# Nanobody substitutions against bacterial 6-carboxy-5,6,7,8-tetrahydropterin synthase

Target sequence: MRICRAYTLESSHQLTGVPPTHKCSRLHGHQYRVVLTIEGPVDPVSGFVIDFWELDRAFAPLHEQLDHHHLNDVPGLGNPTAELIATWIGERLAIPGLRRVTVYETPDCWAEWDSPA

Starting nanobody, numbered sequentially: EVQLVESGGGQVETGGSLRLSCQASGSIASMKQLAWFRQRPGKEREFVATIFKIESDLTYGSSVKGRFTISRDNAKSTVYLQMNSLKPEDTAVYYCYAGNRRSYSWGQGTQVTVSS

Computed backbone of the complex, before any changes:
Amino acid sequence: MRICRAYTLESSHQLTGVPPTHKCSRLHGHQYRVVLTIEGPVDPVSGFVIDFWELDRAFAPLHEQLDHHHLNDVPGLGNPTAELIATWIGERLAIPGLRRVTVYETPDCWAEWDSPA
Amino acid sequence: EVQLVESGGGQVETGGSLRLSCQASGSIASMKQLAWFRQRPGKEREFVATIFKIESDLTYGSSVKGRFTISRDNAKSTVYLQMNSLKPEDTAVYYCYAGNRRSYSWGQGTQVTVSS
């Protein structure tokens, strides 16, 4: 069974790997959507794969670092592309059954990080 | 998986200091995340401080940054929270947390009370 939990980030960024004429070469505010995908058996007593409360607690320190912050200043993140944000979250998030981290830069553009086998 | 037991809670005056300890029943060296959370009266449990295994990154909640320090001793399987410049708003039950890709564990909690 797969379950998903989505979070919103209200952050700022400036991409460093793009030409100076690129829109994102300058500092600006940005809204991201982060989707965590958990895969595992449904517990026969609780009916959960995992309690969303537990997922919210595990994600809270990462959310604190990203939300309302300038992403270029987040330690270990580097150039804050959707790909690198997803990787940064996946490398840190400590929850059983984490299958995928999806980061939407816009409603129609996203990156997916898959947990290693 | 791993059992966690907090200690070092108690009463302290405003401006005082306190050090919490969290003893693990097994190795903490492989944990992806070691953390302290707290539950203030009438509030939801909130994150206080976290150590991530990768690059040993430290993160603090905005209300405790600059006053609290998280650390670990892998040889003793222990996580610490040094709390300085305590305020009445820091009154809470403090919980230890440890997690990896296979499991997570909470401690039973230790009460900290900061008097005015």

All structures and outcomes are computed predictions, and none comes from an assay.

## 1. F52L, N100I, S103Y

The binder's Phe52 (CDR2) rests against target Pro61, Leu62 and Arg92, while Asn100 and Ser103 (CDR3) graze the loop around target Pro96. The variant is dropped, as it is predicted to bind far worse than the start. No reliable pose emerges, and the three substitutions cannot be separated.

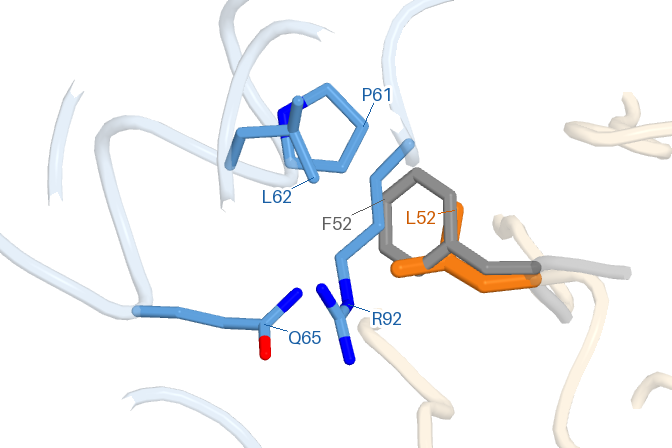
F52L (old side chain gray, new orange) beside target Pro61, Leu62, Gln65 and Arg92 (blue). Only one of the repeated predictions is pictured each time, with dashes for its possible hydrogen bonds; only those that persist from model to model count as bonds in the text.

## 2. Q33M

The binder's Gln33 (CDR1) only brushes target Ala58, Pro61 and Ala94. With Q33M applied, predicted binding is enhanced, and this design becomes the current lead. Met33 packs against Pro61 and Ala94, a nonpolar patch that probably suits a thioether better than an amide. Binder Glu44 also gains a salt bridge to target Arg57.

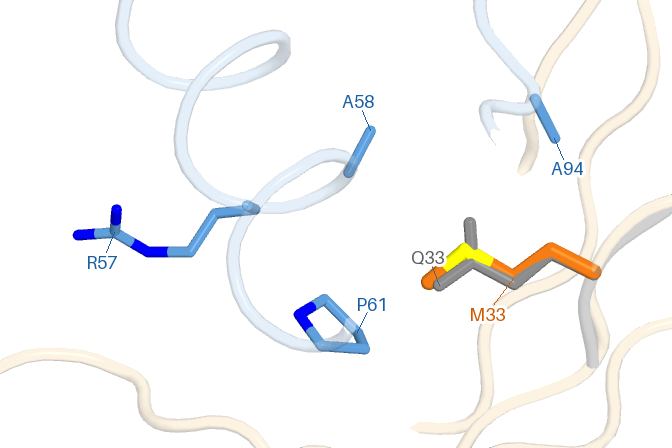
Q33M with target Arg57, Ala58, Pro61 and Ala94.

## 3. E55D

The binder's Glu55 (CDR2) makes marginal contact with target Gly76 and Arg92. E55D leaves an about equally good binder in the model and is not retained. Asp55 forms a salt bridge with Arg92, but binder Asp57 already pairs with that arginine, so a second carboxylate may add little.

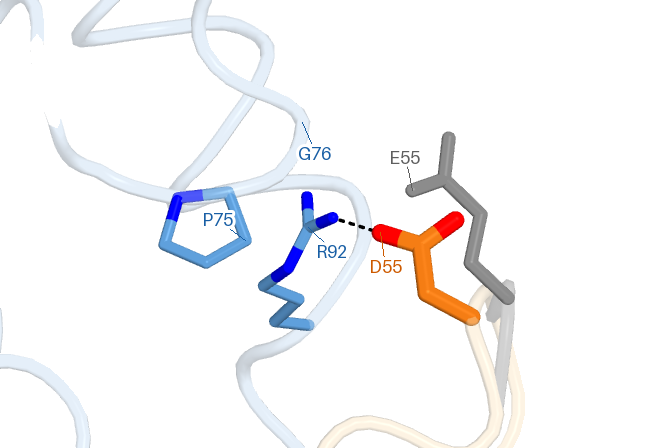
E55D with target Pro75, Gly76 and Arg92.

## 4. T50I, F52E, S103F

Binder Thr50 (CDR2) and Phe52 both contact target Pro61, and Ser103 skims target Pro96. The predicted outcome of replacing all three is a steep decline, with no dependable pose. A carboxylate at position 52 plausibly suits target Pro61 and Leu62 poorly, although it is not tested alone.

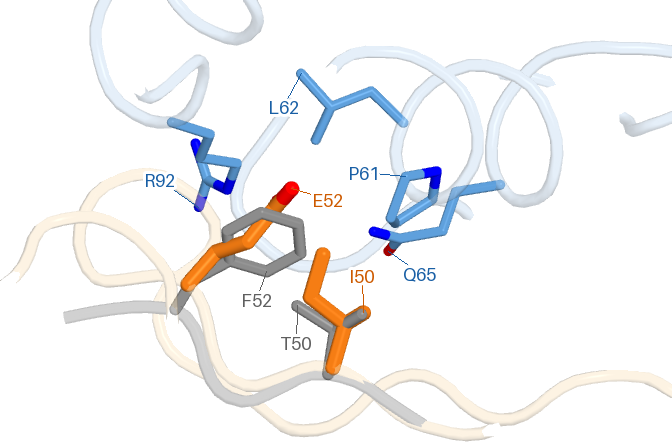
F52E and T50I, overlaid on the earlier design's pose, with target Pro61, Leu62 and Arg92.

## 5. F52W, R102G, Y104F

Besides Phe52, this design alters two binder CDR3 residues: Arg102, at the edge of target Pro96, and Tyr104, which lies against target Ile50, Glu54, Ile95 and Pro96. The variant is discarded, with far weaker predicted binding and an uncertain pose. Both rings stay aromatic, so added bulk, the missing hydroxyl or a looser loop could each be responsible.

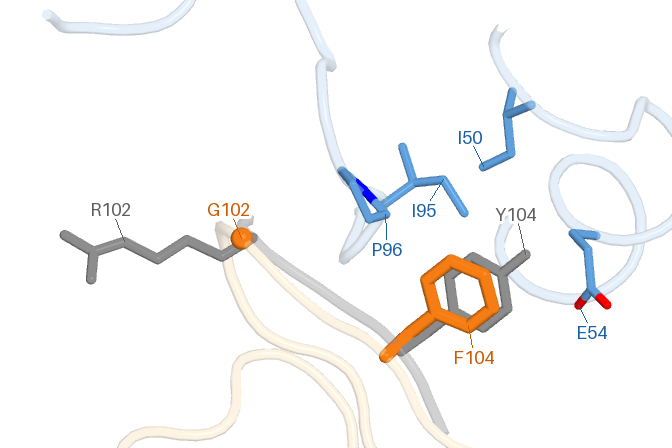
Y104F and R102G, overlaid on the earlier design's pose, with target Ile50, Glu54, Ile95 and Pro96.

## 6. Y97V, S103A, Y104K

The binder's Tyr97 (CDR3) hydrogen-bonds to the backbone of target Ala94, while Ser103 and Tyr104 border target Pro96. With these substitutions applied, binding is expected to be greatly reduced. The model cannot place the binder reliably. Removing two rings beside a largely nonpolar target loop is a plausible cause.

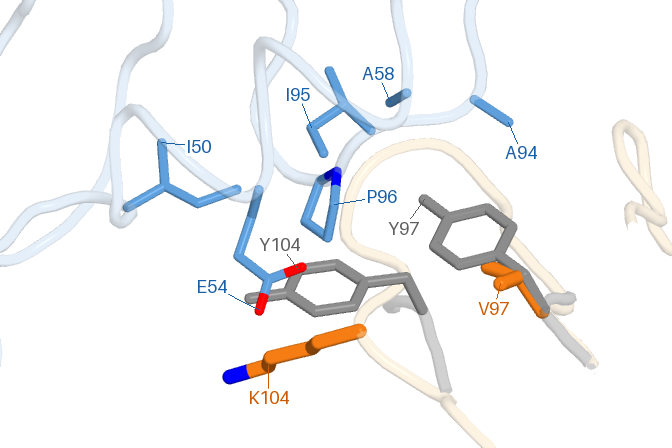
Y104K and Y97V, overlaid on the earlier design's pose, with target Glu54, Ala94, Ile95 and Pro96.

## 7. F52L

Here only the binder's Phe52, which spans target Pro61, Leu62 and Arg92, is replaced. F52L leaves a weaker binder than the current lead, by prediction. Leu52 keeps Leu62 and Arg92 but no longer reaches Pro61, suggesting that hydrophobicity alone cannot replace the ring's shape. Binder Asp57 also loses its salt bridge, and binder Lys32 shifts a hydrogen bond from target Gly90 to Glu91.

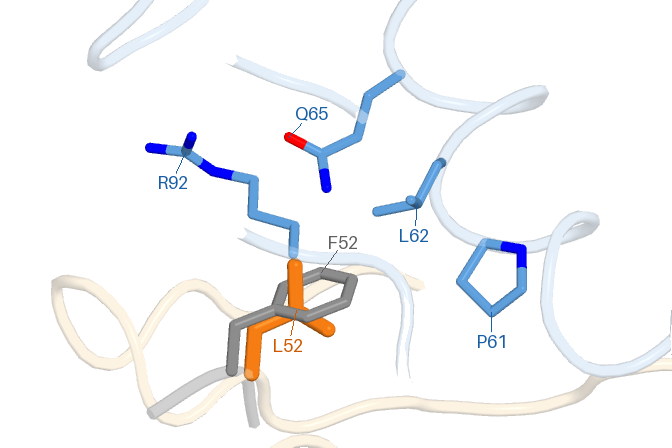
F52L with target Pro61, Leu62, Gln65 and Arg92.

## 8. Y97L, N100Y, S103G

In the current lead, Tyr97 bonds to the backbone of target Ala94, Asn100 pairs backbone to backbone with target Ile95, and Ser103 grazes target Pro96. The computed outcome is a sharp decline in binding, without a trustworthy pose. Leucine cannot supply the tyrosine's hydrogen bond, and the other substitutions may reshape CDR3.

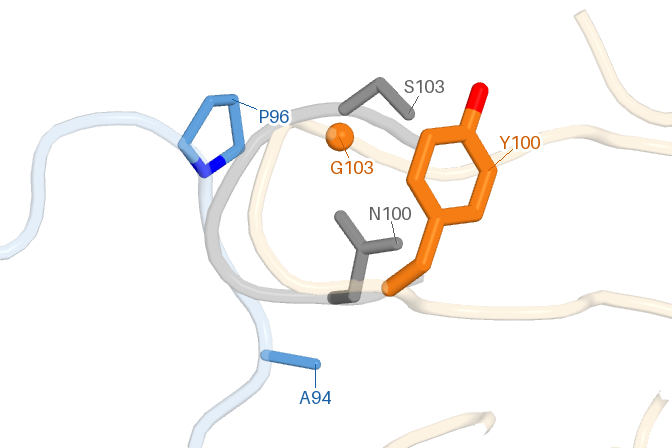
N100Y and S103G with target Ala94 and Pro96.

## 9. F52E, I54L, N100D

The binder's Phe52 and Ile54 (CDR2) flank target Arg92, with Ile54 also touching target Glu91, while Asn100 bonds to the backbone of target Ile95. The variant is rejected, as modelled binding is far worse and no pose is credible. Any attraction between the new Glu52 and Arg92 apparently fails to offset the combined disruption.

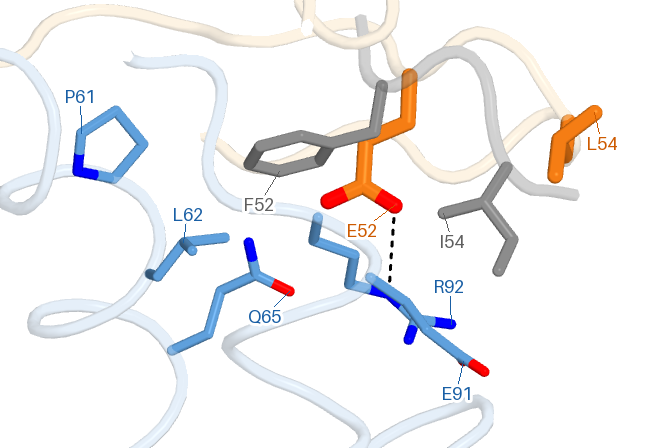
F52E and I54L with target Pro61, Leu62, Glu91 and Arg92.

## 10. Y97S

This substitution isolates the binder's Tyr97, which hydrogen-bonds to the backbone of target Ala94. With Y97S applied, predicted binding is reduced. Serine keeps a hydroxyl but makes no lasting contact, probably because it is too short. Binder Met33 also loses target Pro61, and binder Tyr104 loses target Glu54 and Ile95, so Tyr97 may brace these residues.

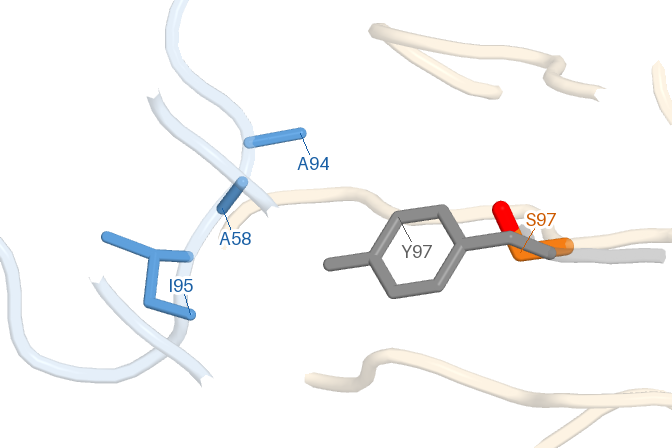
Y97S with target Ala58, Ala94 and Ile95.

## 11. G99N, S103H, Y104D

The binder's Gly99 (CDR3) and Ser103 lightly touch target Ala94 and Pro96, respectively, and Tyr104 covers target Ile50, Glu54, Ile95 and Pro96. The substitutions leave a much weaker predicted binder with no settled pose. Asp104 would put negative charge beside Glu54 and three nonpolar residues, a likely though unisolated contributor.

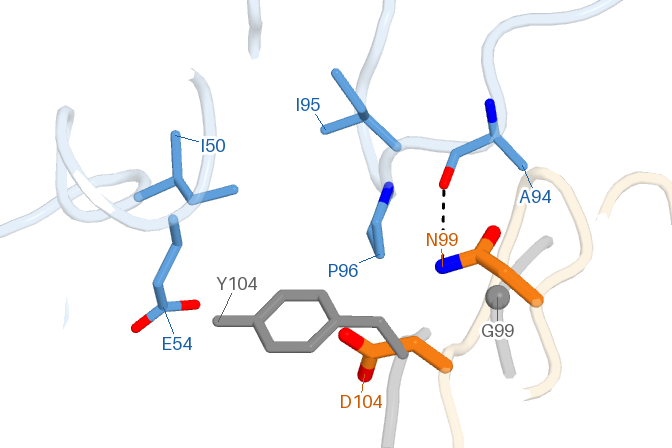
Y104D and G99N with target Ile50, Glu54, Ala94, Ile95 and Pro96.

## 12. K32Y, M33V

The binder's Lys32 (CDR1) hydrogen-bonds to the backbone of target Gly90 and Leu93 and contacts Arg92 and Ala94. Binder Met33 sits on target Pro61 and Ala94. The predicted outcome is a large decline, and the pose is unreliable. Tyrosine probably cannot reproduce lysine's bonds to carbonyls at the helix end, and valine has less reach than methionine.

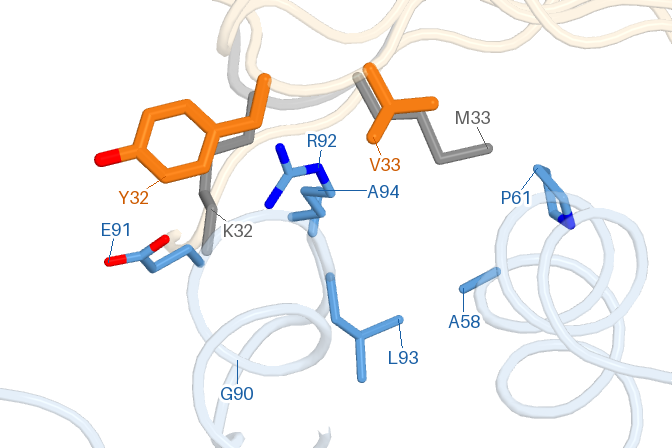
K32Y and M33V with target Pro61, Gly90, Arg92, Leu93 and Ala94.

## 13. F52K

The binder's Phe52, set against target Pro61, Leu62 and Arg92, now becomes lysine. The variant is dropped, with far worse predicted binding and no convincing pose. This single substitution suffices for the loss, presumably by removing ring packing and bringing positive charge next to Arg92.

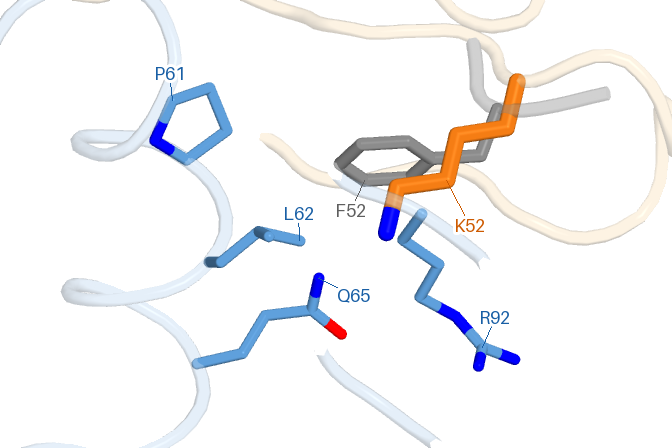
F52K, overlaid on the earlier design's pose, with target Pro61, Leu62, Gln65 and Arg92.

## 14. I54Y, G99M

The binder's Ile54 contacts target Glu91 and Arg92, and Gly99 just reaches target Ala94. With both substitutions applied, computed binding is strongly reduced. Met99 gains target Ala58, Ala94 and Ile95, but Tyr54 finds no stable contact, and binder Lys32 loses its bonds to target Gly90 and Leu93. The added bulk may displace better contacts than it creates.

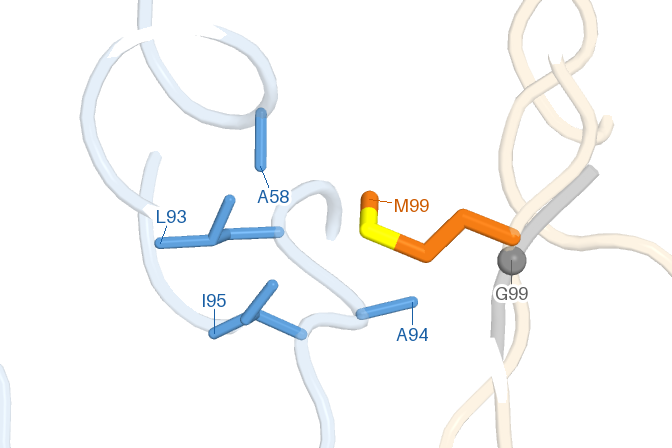
G99M with target Ala58, Leu93, Ala94 and Ile95.

## 15. T50V, T59Y, G99A

The binder's Thr50 touches target Pro61, Thr59 (CDR2) hydrogen-bonds to target Gln65, and Gly99 grazes target Ala94. The substitutions leave a stronger predicted binder, which becomes the current lead. Val50 stays on Pro61, Tyr59 trades the hydrogen bond for packing against Gln65 and target Trp88, and Ala99 settles onto Ala94. Better nonpolar packing probably outweighs the loss of binder Glu44's salt bridge, though no substitution can be credited alone.

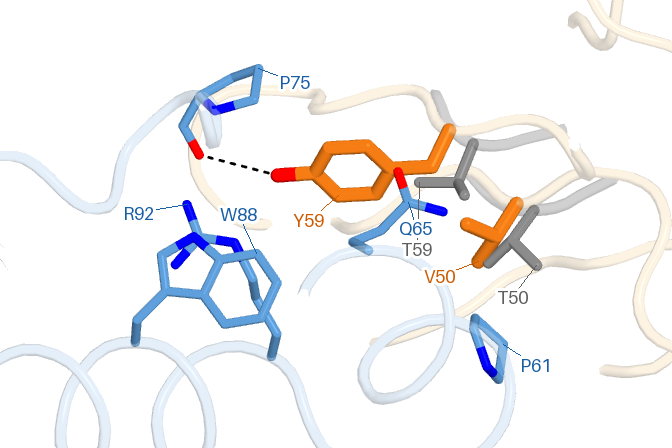
T59Y and T50V with target Pro61, Gln65 and Trp88.

## 16. E55D, L58P

Neither Glu55 nor Leu58, both in the binder's CDR2, contacts the target consistently. The predicted outcome is an improvement, and this design becomes the current lead. Asp55 takes over the salt bridge to target Arg92 from binder Asp57, and binder Tyr59 exchanges target Trp88 for Glu64. Pro58 makes no steady contact but may stiffen the loop. Because E55D alone is neutral in an earlier background, the gain may depend on the proline or on that background.

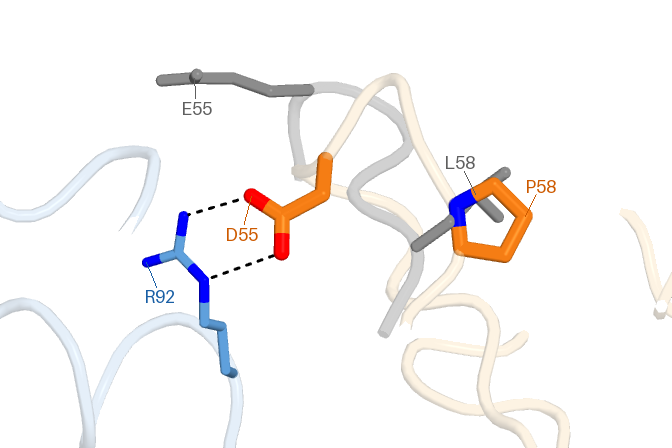
E55D and L58P with target Arg92.

## 17. V50I, Y104H

The binder's Val50 rests on target Pro61, and Tyr104 on target Ile50, Glu54, Ile95 and Pro96. The variant shows no clear predicted gain or loss, so the current lead stands. The binder's new Ile50 keeps Pro61, while His104 retains only Glu54 and Pro96. Binder Met33 moves from Pro61 to target Ala58, Leu93 and Ala94, which may compensate.

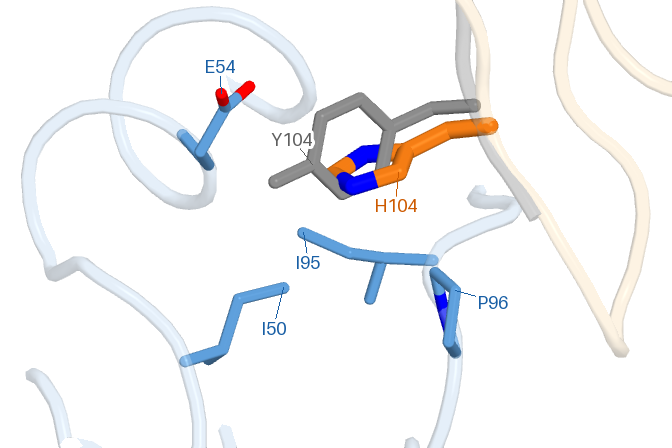
Y104H with target Ile50, Glu54, Ile95 and Pro96.

## 18. I54M, A99I

The binder's Ile54 lies against target Glu91 and Arg92, and Ala99 against target Ala94. With these substitutions applied, binding is expected to be reduced. Met54 keeps both contacts and Ile99 adds target Ile95 and Pro96, yet binder Lys32 loses its bond to target Gly90 and its packing on Glu91 and Arg92. As in design 14, bulk at position 99 may dislodge Lys32, but position 54 changes in both cases.

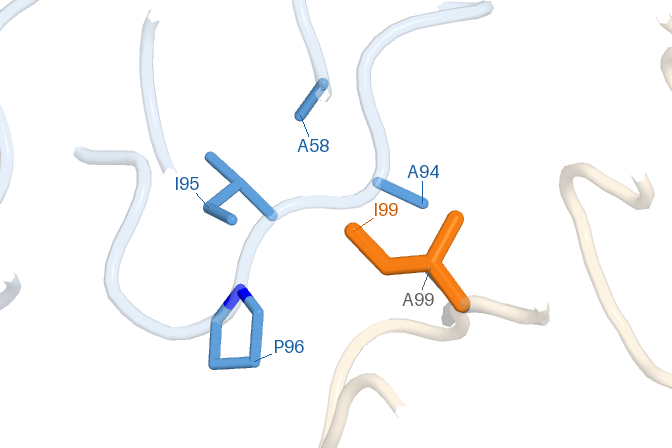
A99I with target Ala58, Ala94, Ile95 and Pro96.

## 19. I54E, D55T, Y59S

In the binder's CDR2, Ile54 contacts target Glu91 and Arg92, Asp55 pairs with Arg92, and Tyr59 covers target Glu64 and Gln65. The substitutions leave a far weaker binder in the model. The new Glu54 keeps only Arg92 and may be repelled by Glu91, while Thr55 loses the salt bridge. Ser59 hydrogen-bonds to Gln65 but gives up Glu64, and binder Lys32 again loses target Gly90.

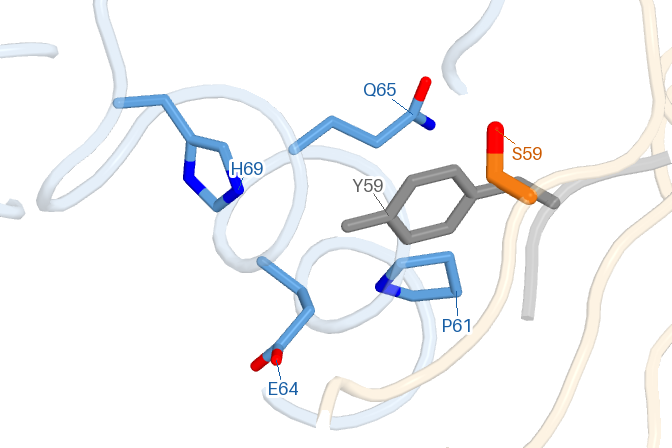
Y59S with target Pro61, Glu64, Gln65 and His69.

## Final design and target preferences

Design 16 is the best overall, carrying Q33M, T50V, E55D, L58P, T59Y and G99A. It is predicted to bind far better than the start, with a confidently modelled interface.

Final sequence: EVQLVESGGGQVETGGSLRLSCQASGSIASMKMLAWFRQRPGKEREFVAVIFKIDSDPYYGSSVKGRFTISRDNAKSTVYLQMNSLKPEDTAVYYCYAANRRSYSWGQGTQVTVSS

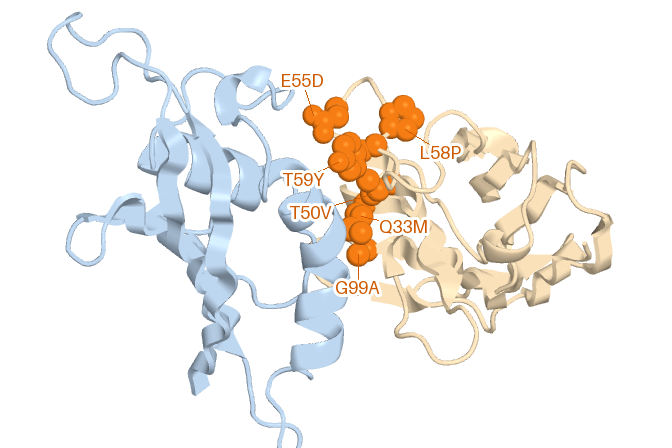
The final complex, with the target pale blue, the binder pale orange and side chains that differ from the start as orange spheres.

The predictions favor nonpolar cover for target Pro61, supplied by binder Met33, Phe47, Val50 and especially Phe52. At the target's Gly90–Ala94 segment, they favor binder Lys32 bonding to the backbone, Ile54 packing alongside, and a carboxylate paired with target Arg92. Binder Tyr59 covers target Glu64 and Gln65, Tyr104 lies on the Ile95–Pro96 loop, and framework Phe37, Arg45 and Trp106 meet the helix bearing target Trp53 and Arg57. Histidine appears tolerable at binder position 104, at least alongside V50I.

The predictions disfavor replacing binder Phe52 with leucine or a charged residue, and shortening Tyr97, even though it makes no steady contact in the final model. Binder position 99 seems best kept small, and extra packing appears unprofitable when it costs Lys32 its backbone hydrogen bonds.